# Fitting a helical minibinder to an archaeal OB fold

This site posed an awkward chemical problem: exposed aromatic rings on a β-sheet, bordered by loops rich in arginine. A binder had to cover the greasy surfaces while accommodating the charges and backbone polar groups beside them. The target was the Ssb-like (single-stranded DNA binding) OB fold domain-containing protein from a Candidatus Bathyarchaeota archaeon.

Target sequence: MPRRLPERKRFNRSSKRKRSFKPVKMFFPRVPYSKPKPTLGEVKSFLRIADLNVGMKSVSVKAKVVEVSEPREVFSRFSNRLNRVATAVVEDESGRINLSLWNEQIDKVKVNDTVQINNGYVTEFRGIKHLNIGRYGTLEVLK

Starting 79-residue minibinder: ETVEEFLRELVRYAAEDPSRIARVFARAMGRLSRRELRRLFRAFERYLRRRPLPERAYELYELYRAMFLREMGDYDDEQ

Co-folded model of the target and the binder:
Amino acid sequence: MPRRLPERKRFNRSSKRKRSFKPVKMFFPRVPYSKPKPTLGEVKSFLRIADLNVGMKSVSVKAKVVEVSEPREVFSRFSNRLNRVATAVVEDESGRINLSLWNEQIDKVKVNDTVQINNGYVTEFRGIKHLNIGRYGTLEVLK
Amino acid sequence: ETVEEFLRELVRYAAEDPSRIARVFARAMGRLSRRELRRLFRAFERYLRRRPLPERAYELYELYRAMFLREMGDYDDEQ
């Protein structure tokens, strides 16, 4: 009688995990998710890029795209999806900032377009600021 | 797997083979809670600030941090 029963467990252990494992959905309905957002083009004022600071949220920016990186693929086990991300450089009269573009946003934006970001947020790494469009943000390409 | 175990893997690969840290982050995002992931990113960022490393390590860190904030960080916004 073997002391250790399932020899097969050893062989399957490293590959038996469900790769499509998802975290338990965080369901906290108190502050759902998809609260109404300002309609594009209805933002009353835009911040200048030079006035953006790390930690700011709900910022609105209008800027010209001067550069877009090639897309890179990023796999998320949380969503079990392959995402695409590119970094754009956008500018206004006050300066430049990096802008993260995700998935279909990349396909909408070209160098020399003017873009309007609503409800963005600002992050920083290694002294370089990034403007980001989160779940509550929008991107509009102005002609 | 714990935050400390993932951090050790990230630190090991950051200098030796940065491309592999993408796989470590992907696993961590499937295993750790939101709070644990925040701790992991903060701890690895402190490590990245202390030494010169291949640029690829910084690029991958920033990439996965951005994805984390986009997918899970919104729950920390005042909503």

All structures and binding changes here were computational predictions, not experimental observations.

At the start, the binder leaned mostly on helix 4. Its Y58, Y61 and E62 gathered around target F125, L63, Y64 and M67 covered target V74, and A66, M67 and R70 met target W102. Each mutant was built on the baseline, meaning the best design so far. Mutated positions always belong to the binder.

## 1. Positions 26 and 70

With A to Y at position 26 and R to I at position 70, the binder was predicted to end up binding far worse. A26 in helix 2 had grazed target R77, while R70 had rested on target W102. The mutant could not be placed reliably. Crowding by tyrosine and lost cover on the tryptophan were both plausible causes, and the starting design remained the baseline.

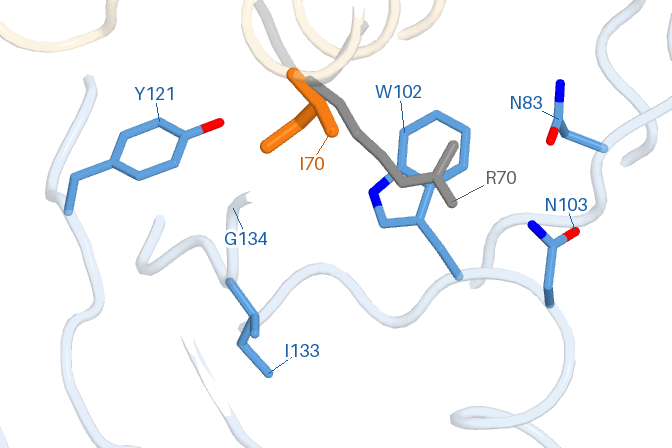
R to I at position 70, overlaid on the earlier pose near target W102 and N103, with the old side chain gray, the new one orange and target residues blue. Here and below, any dashes link polar atoms that lie close in one sampled model; the text follows the consensus of the predictions, so the two can differ.

## 2. Positions 63 and 72

Introduced into the baseline, L to Q at position 63 and M to A at position 72 produced a loss in predicted binding. L63 had touched target V74 and V85, but glutamine kept only V74. Alanine gave up methionine's packing against target F78 and only brushed target R135. Both mutations removed hydrophobic contact, so either could have been responsible.

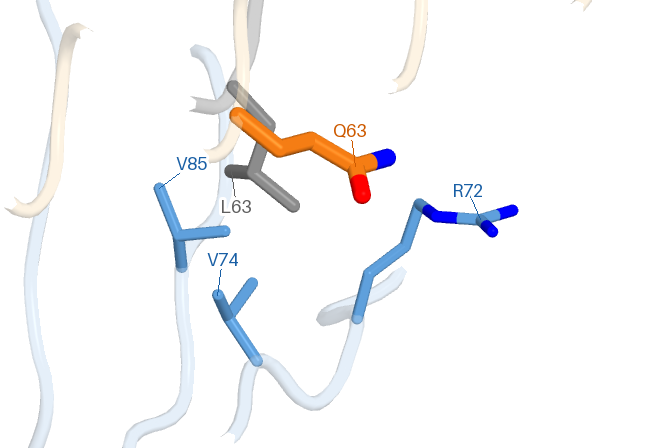
L to Q at position 63, beside target R72, V74 and V85.

## 3. Position 76

Against the baseline, D to N at position 76 was predicted to leave binding about unchanged. This loop aspartate had lacked a steady partner. In a shifted pose, the neutral asparagine lay against target Y136, but the added contact apparently counted for little and the mutation was not kept.

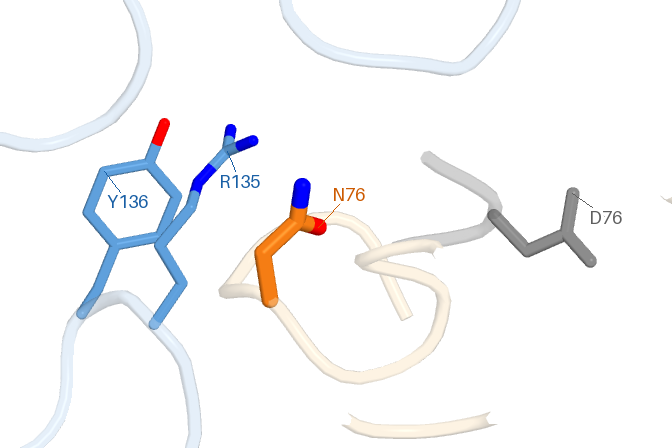
D to N at position 76 near target R135 and Y136, with the old binder overlaid on the new pose.

## 4. Position 27

The mutant with R to Q at position 27 showed essentially unchanged binding in the model. Both side chains only skimmed target R77 from helix 2. Removing a positive charge near an arginine might have relieved repulsion, but these residues probably met too lightly for it to matter.

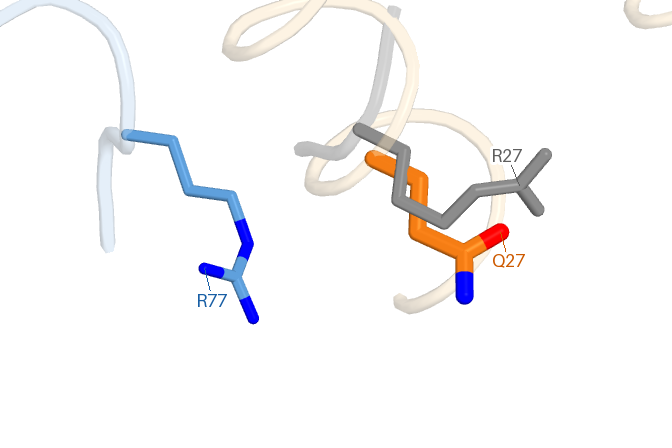
R to Q at position 27, beside target R77.

## 5. Positions 26, 27, 30 and 63

The binder was modified through A to V at position 26, R to F at position 27, G to F at position 30 and L to F at position 63, and its predicted affinity fell sharply. The helix 2 residues had all brushed target R77, and L63 had sat against target V74 and V85. No dependable pose emerged. The added bulk may have prevented the helices from seating, though no single mutation could be blamed.

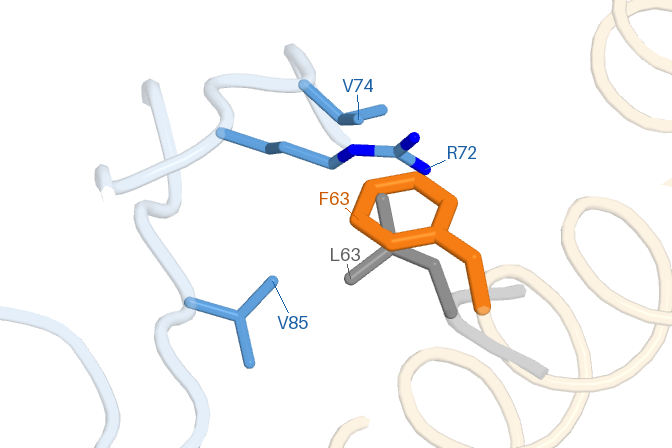
L to F at position 63, with target R72, V74 and V85.

## 6. Positions 62, 65, 69 and 71

Next came E to L at position 62, R to K at position 65, L to V at position 69 and E to R at position 71; binding dropped steeply, per the model. E62 had hydrogen-bonded to target H130, R65 to the backbone of target E124, and E71 to target S76 and S79. L69 had made only glancing contact. Disturbing so much polar chemistry on helix 4 was a likely cause, but there was no trustworthy pose to check.

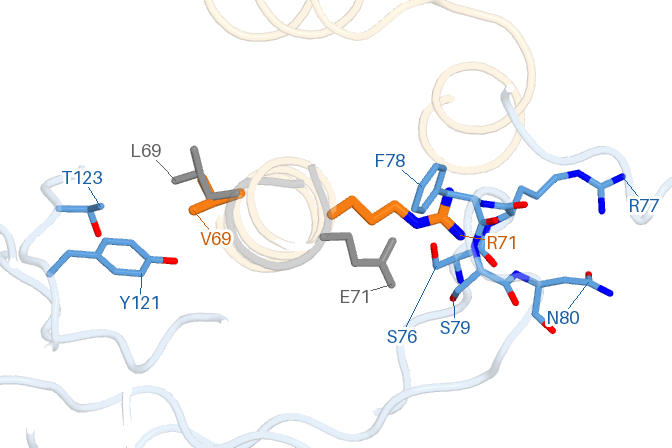
E to R at position 71 and L to V at position 69, overlaid on the earlier pose near target S76, S79, Y121 and T123.

## 7. Positions 31 and 61

As for R to Y at position 31 with Y to F at position 61, the modelled binder ended up binding about as well as before. Position 31 lost a faint contact with target F21. F61 packed against target F125 as the tyrosine had, suggesting that the hydroxyl was dispensable. Neither mutation was carried forward.

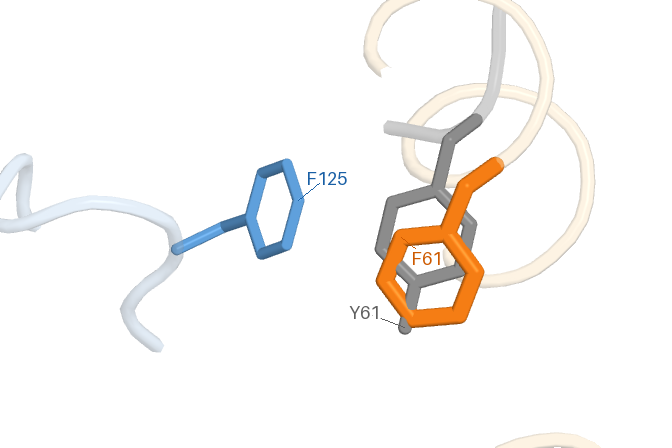
Y to F at position 61, beside target F125.

## 8. Position 70

Introduced alone, R to V at position 70 produced a loss in computed binding. Arginine had lain against target W102, where a long chain and flat cationic tip suit an indole ring. The mutant adopted a different pose, with V70 touching target V85 and making a backbone hydrogen bond to target R72. A short, β-branched residue probably could not hold the original position over the tryptophan.

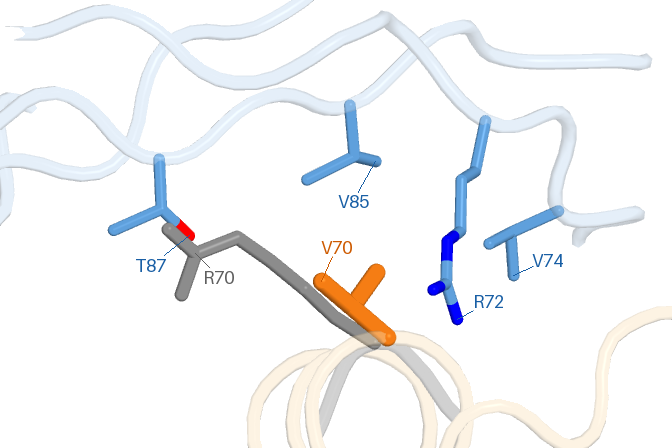
R to V at position 70 near target R72 and V85, with the old binder overlaid on the new pose.

## 9. Position 58

Y to F at position 58 was predicted to leave the binder roughly level with the baseline. Tyrosine had contacted target F125 and R126, whereas phenylalanine kept only R126 as the pose shifted. A ring alongside that arginine seemed sufficient, and the baseline stayed as it was.

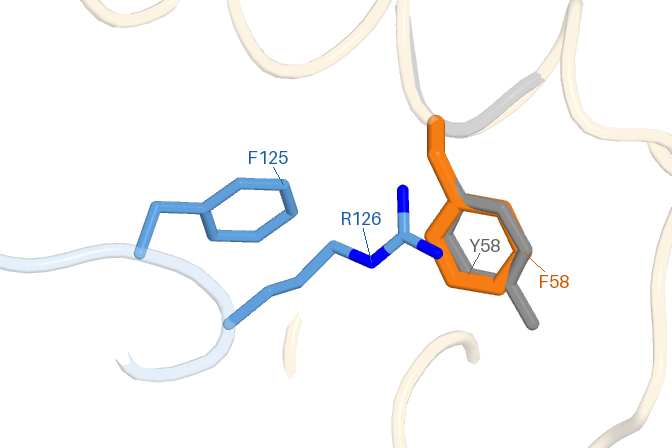
Y to F at position 58 near target F125 and R126, with the old binder overlaid on the new pose.

## 10. Positions 30 and 59

The mutant with G to T at position 30 and E to I at position 59 showed reduced predicted binding. Threonine turned a light touch on target R77 into real packing, position 59 still hardly reached target R72, and binder Y75 picked up target Y121. These contacts did not explain the loss.

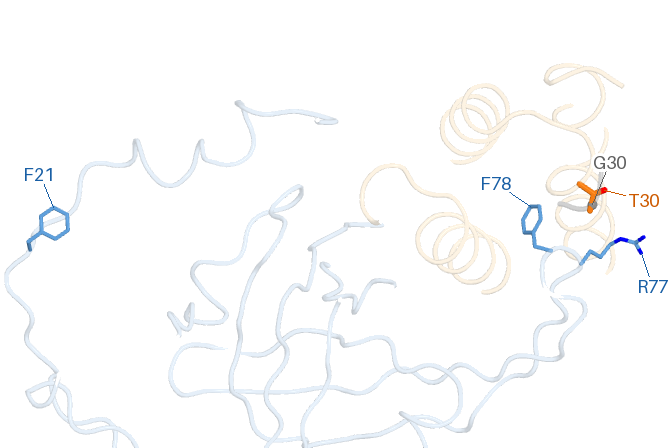
G to T at position 30, with target F21, R77 and F78.

## 11. Position 71

The binder was modified through E to F at position 71, and its expected affinity held steady. Glutamate had hydrogen-bonded to target S76 and S79 and leaned on target F78. Phenylalanine settled against target N83 and W102 instead. Binder A26 and Y64 gained hydrogen bonds to the target backbone, while M67 lost target F75. It looked like an even trade, and E71 stayed.

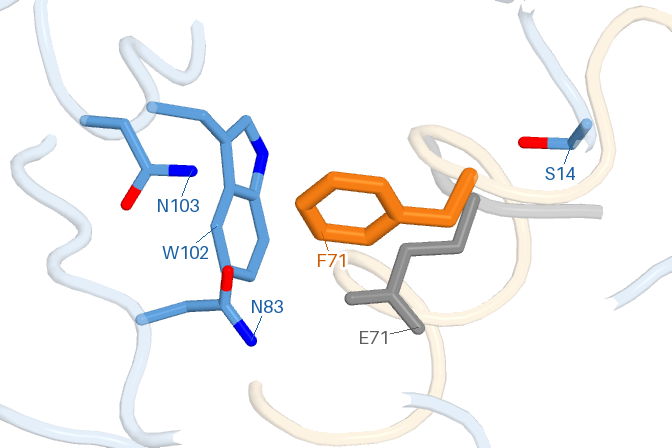
E to F at position 71 near target N83 and W102, with the old binder overlaid on the new pose.

## 12. Position 67

M to Q at position 67 was tried; binding rose, per the model. Methionine had packed among target V74, F75, S76 and W102. Glutamine retained all but F75 and added a hydrogen bond to the backbone of target V74. It probably helped by filling similar space while satisfying a backbone polar group. This mutant became the baseline.

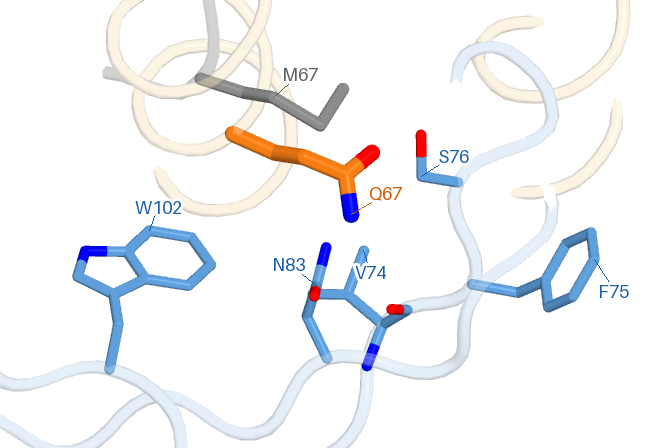
M to Q at position 67, among target V74, F75, S76 and W102.

## 13. Positions 58, 65, 70 and 71

With Y to Q at position 58, R to A at position 65, R to V at position 70 and E to L at position 71, the binder ended up far weaker in the prediction. The old residues had reached across the site, from target F125 and the E124 backbone to W102 and the loop around F78. No reliable pose was found. Valine at position 70 had already hurt alone, and the other mutations may have compounded that.

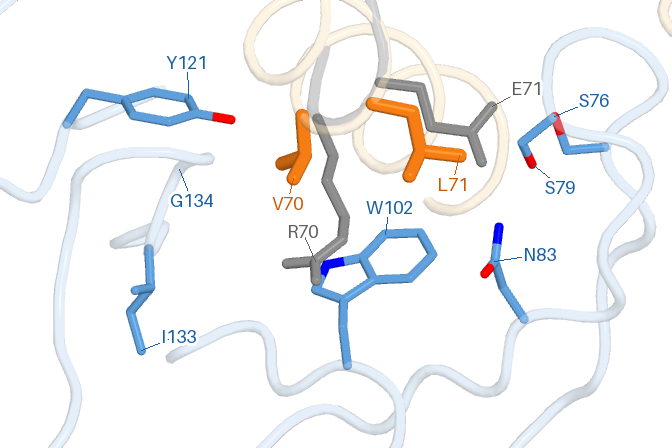
E to L at position 71 and R to V at position 70, overlaid on the earlier pose near target S76, S79, N83 and W102.

## 14. Positions 26, 70, 75 and 77

Introduced together, A to E at position 26, R to Y at position 70, Y to F at position 75 and D to E at position 77 produced a gain in predicted binding. Y70 preserved the packing on target W102 and added a hydrogen bond to target N103, a plausible benefit that was never tested alone.

The other contacts looked less helpful. E26 only grazed target R77, where alanine had been packing. Binder position 75 lost target K57 and Y121, position 77 still had no steady partner, and binder R34 drew near the like-charged target R135. All four mutations entered the baseline.

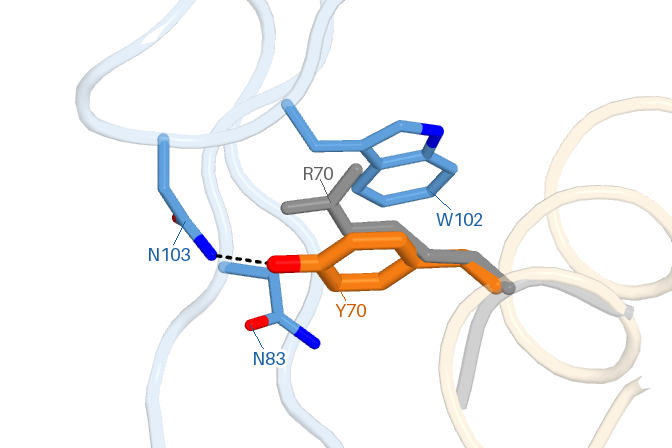
R to Y at position 70 near target N83, W102 and N103, with the old binder overlaid on the new pose.

## 15. Positions 26 and 63

Against the baseline, E to N at position 26 and L to V at position 63 were predicted to make a much poorer binder. N26 packed against target R77, and V63 still reached target V74. As the pose shifted, binder Q67 moved its hydrogen bond from the backbone of target V74 to that of target F75. The contacts did not account for so large a drop. Lost charge attraction or valine's poor helix propensity may have contributed.

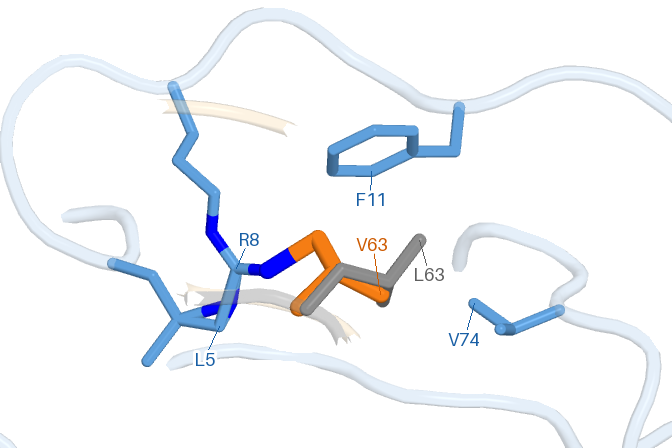
L to V at position 63 near target L5, R8, F11 and V74, with the old binder overlaid on the new pose.

## 16. Positions 31 and 32

The mutant with R to G at position 31 and L to Y at position 32 showed reduced binding in the model. Neither position had steady target contact before or after. The effect was possibly indirect, with glycine loosening the end of helix 2 or tyrosine disturbing the adjoining loop. Binder Q67 again lost its hydrogen bond to target V74, bonding instead to target N83 and the target F75 backbone.

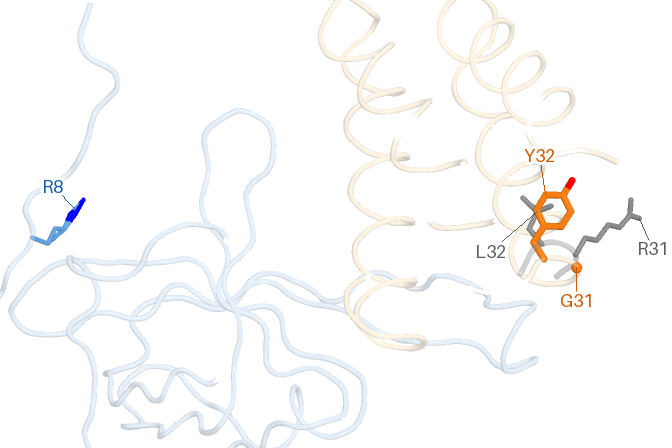
L to Y at position 32 and R to G at position 31, with target R8.

## 17. Positions 45 and 67

The binder was modified through E to R at position 45 and Q to L at position 67, and its computed affinity rose. E45 in helix 3 had simply rested on target F125. Arginine formed a salt bridge with target E124 and hydrogen-bonded to its backbone. Leucine surrendered glutamine's hydrogen bond but packed among target V74, S76, N83 and W102.

The charge pairing, the hydrophobic fit or both could have supplied the gain, so a hydrogen bond from position 67 was apparently not essential. Both mutations joined the baseline.

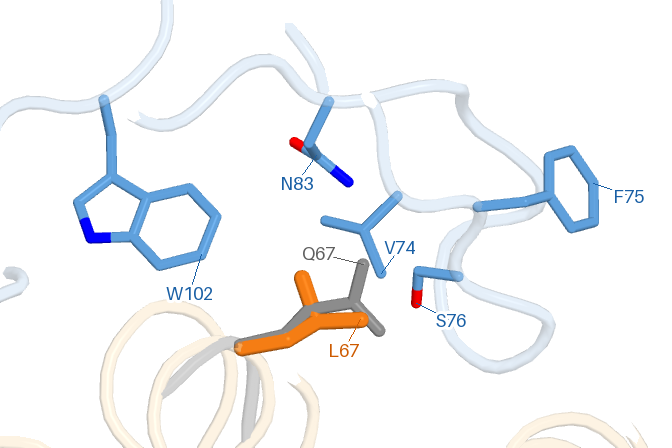
Q to L at position 67 among target V74, S76, N83 and W102, with the old binder overlaid on the new pose.

## 18. Positions 30 and 62

G to W at position 30 and E to V at position 62 were tried; modelled binding dropped heavily. Tryptophan pressed against target R77 and F78, which glycine had only skimmed, and V62 kept the contact with target F125. Binder L67 lost target N83 as the pose shifted. The large ring may have nudged the binder out of place, or valine may have weakened helix 4. Neither mutation was kept.

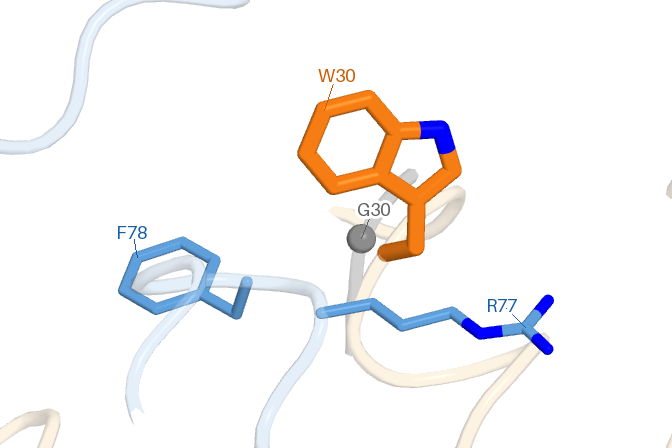
G to W at position 30, beside target R77 and F78.

## What the predictions favored

The best design was mutant 17, predicted to bind far better than the start. It carried E26, R45, L67, Y70, F75 and E77.

Final sequence: ETVEEFLRELVRYAAEDPSRIARVFERAMGRLSRRELRRLFRAFRRYLRRRPLPERAYELYELYRALFLYEMGDFDEEQ

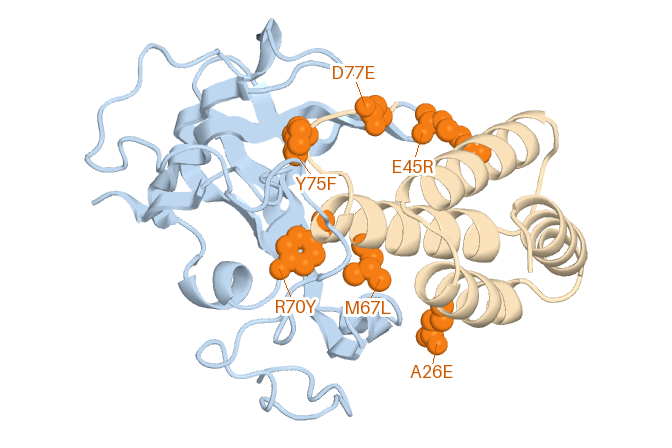
The whole final complex, with the target pale blue, the binder pale orange and side chains that differ from the start as orange spheres.

Helix 4 carried most of this confidently modelled interface. Binder Y58, Y61 and E62 surrounded target F125, and phenylalanine served about equally at positions 58 and 61. Binder L63 and Y64 covered target V74, A66 sat against target W102, and M29 and M72 met target F78.

Between target V74 and W102, the predictions favored glutamine over methionine at position 67, and leucine when paired with R45. Position 70 suited a long or flat side chain over target W102, with tyrosine also reaching target N103. At the rim, complementary charges paired binder R45 with target E124 and binder E55 with target R126. Position 71 accepted either hydrogen-bonding glutamate or aromatic phenylalanine.

The clearest thing to avoid was a short, β-branched residue at position 70. The predictions also disfavored replacing L63, enlarging G30 or changing several polar contacts of helix 4 at once, although those warnings came only from combined mutations.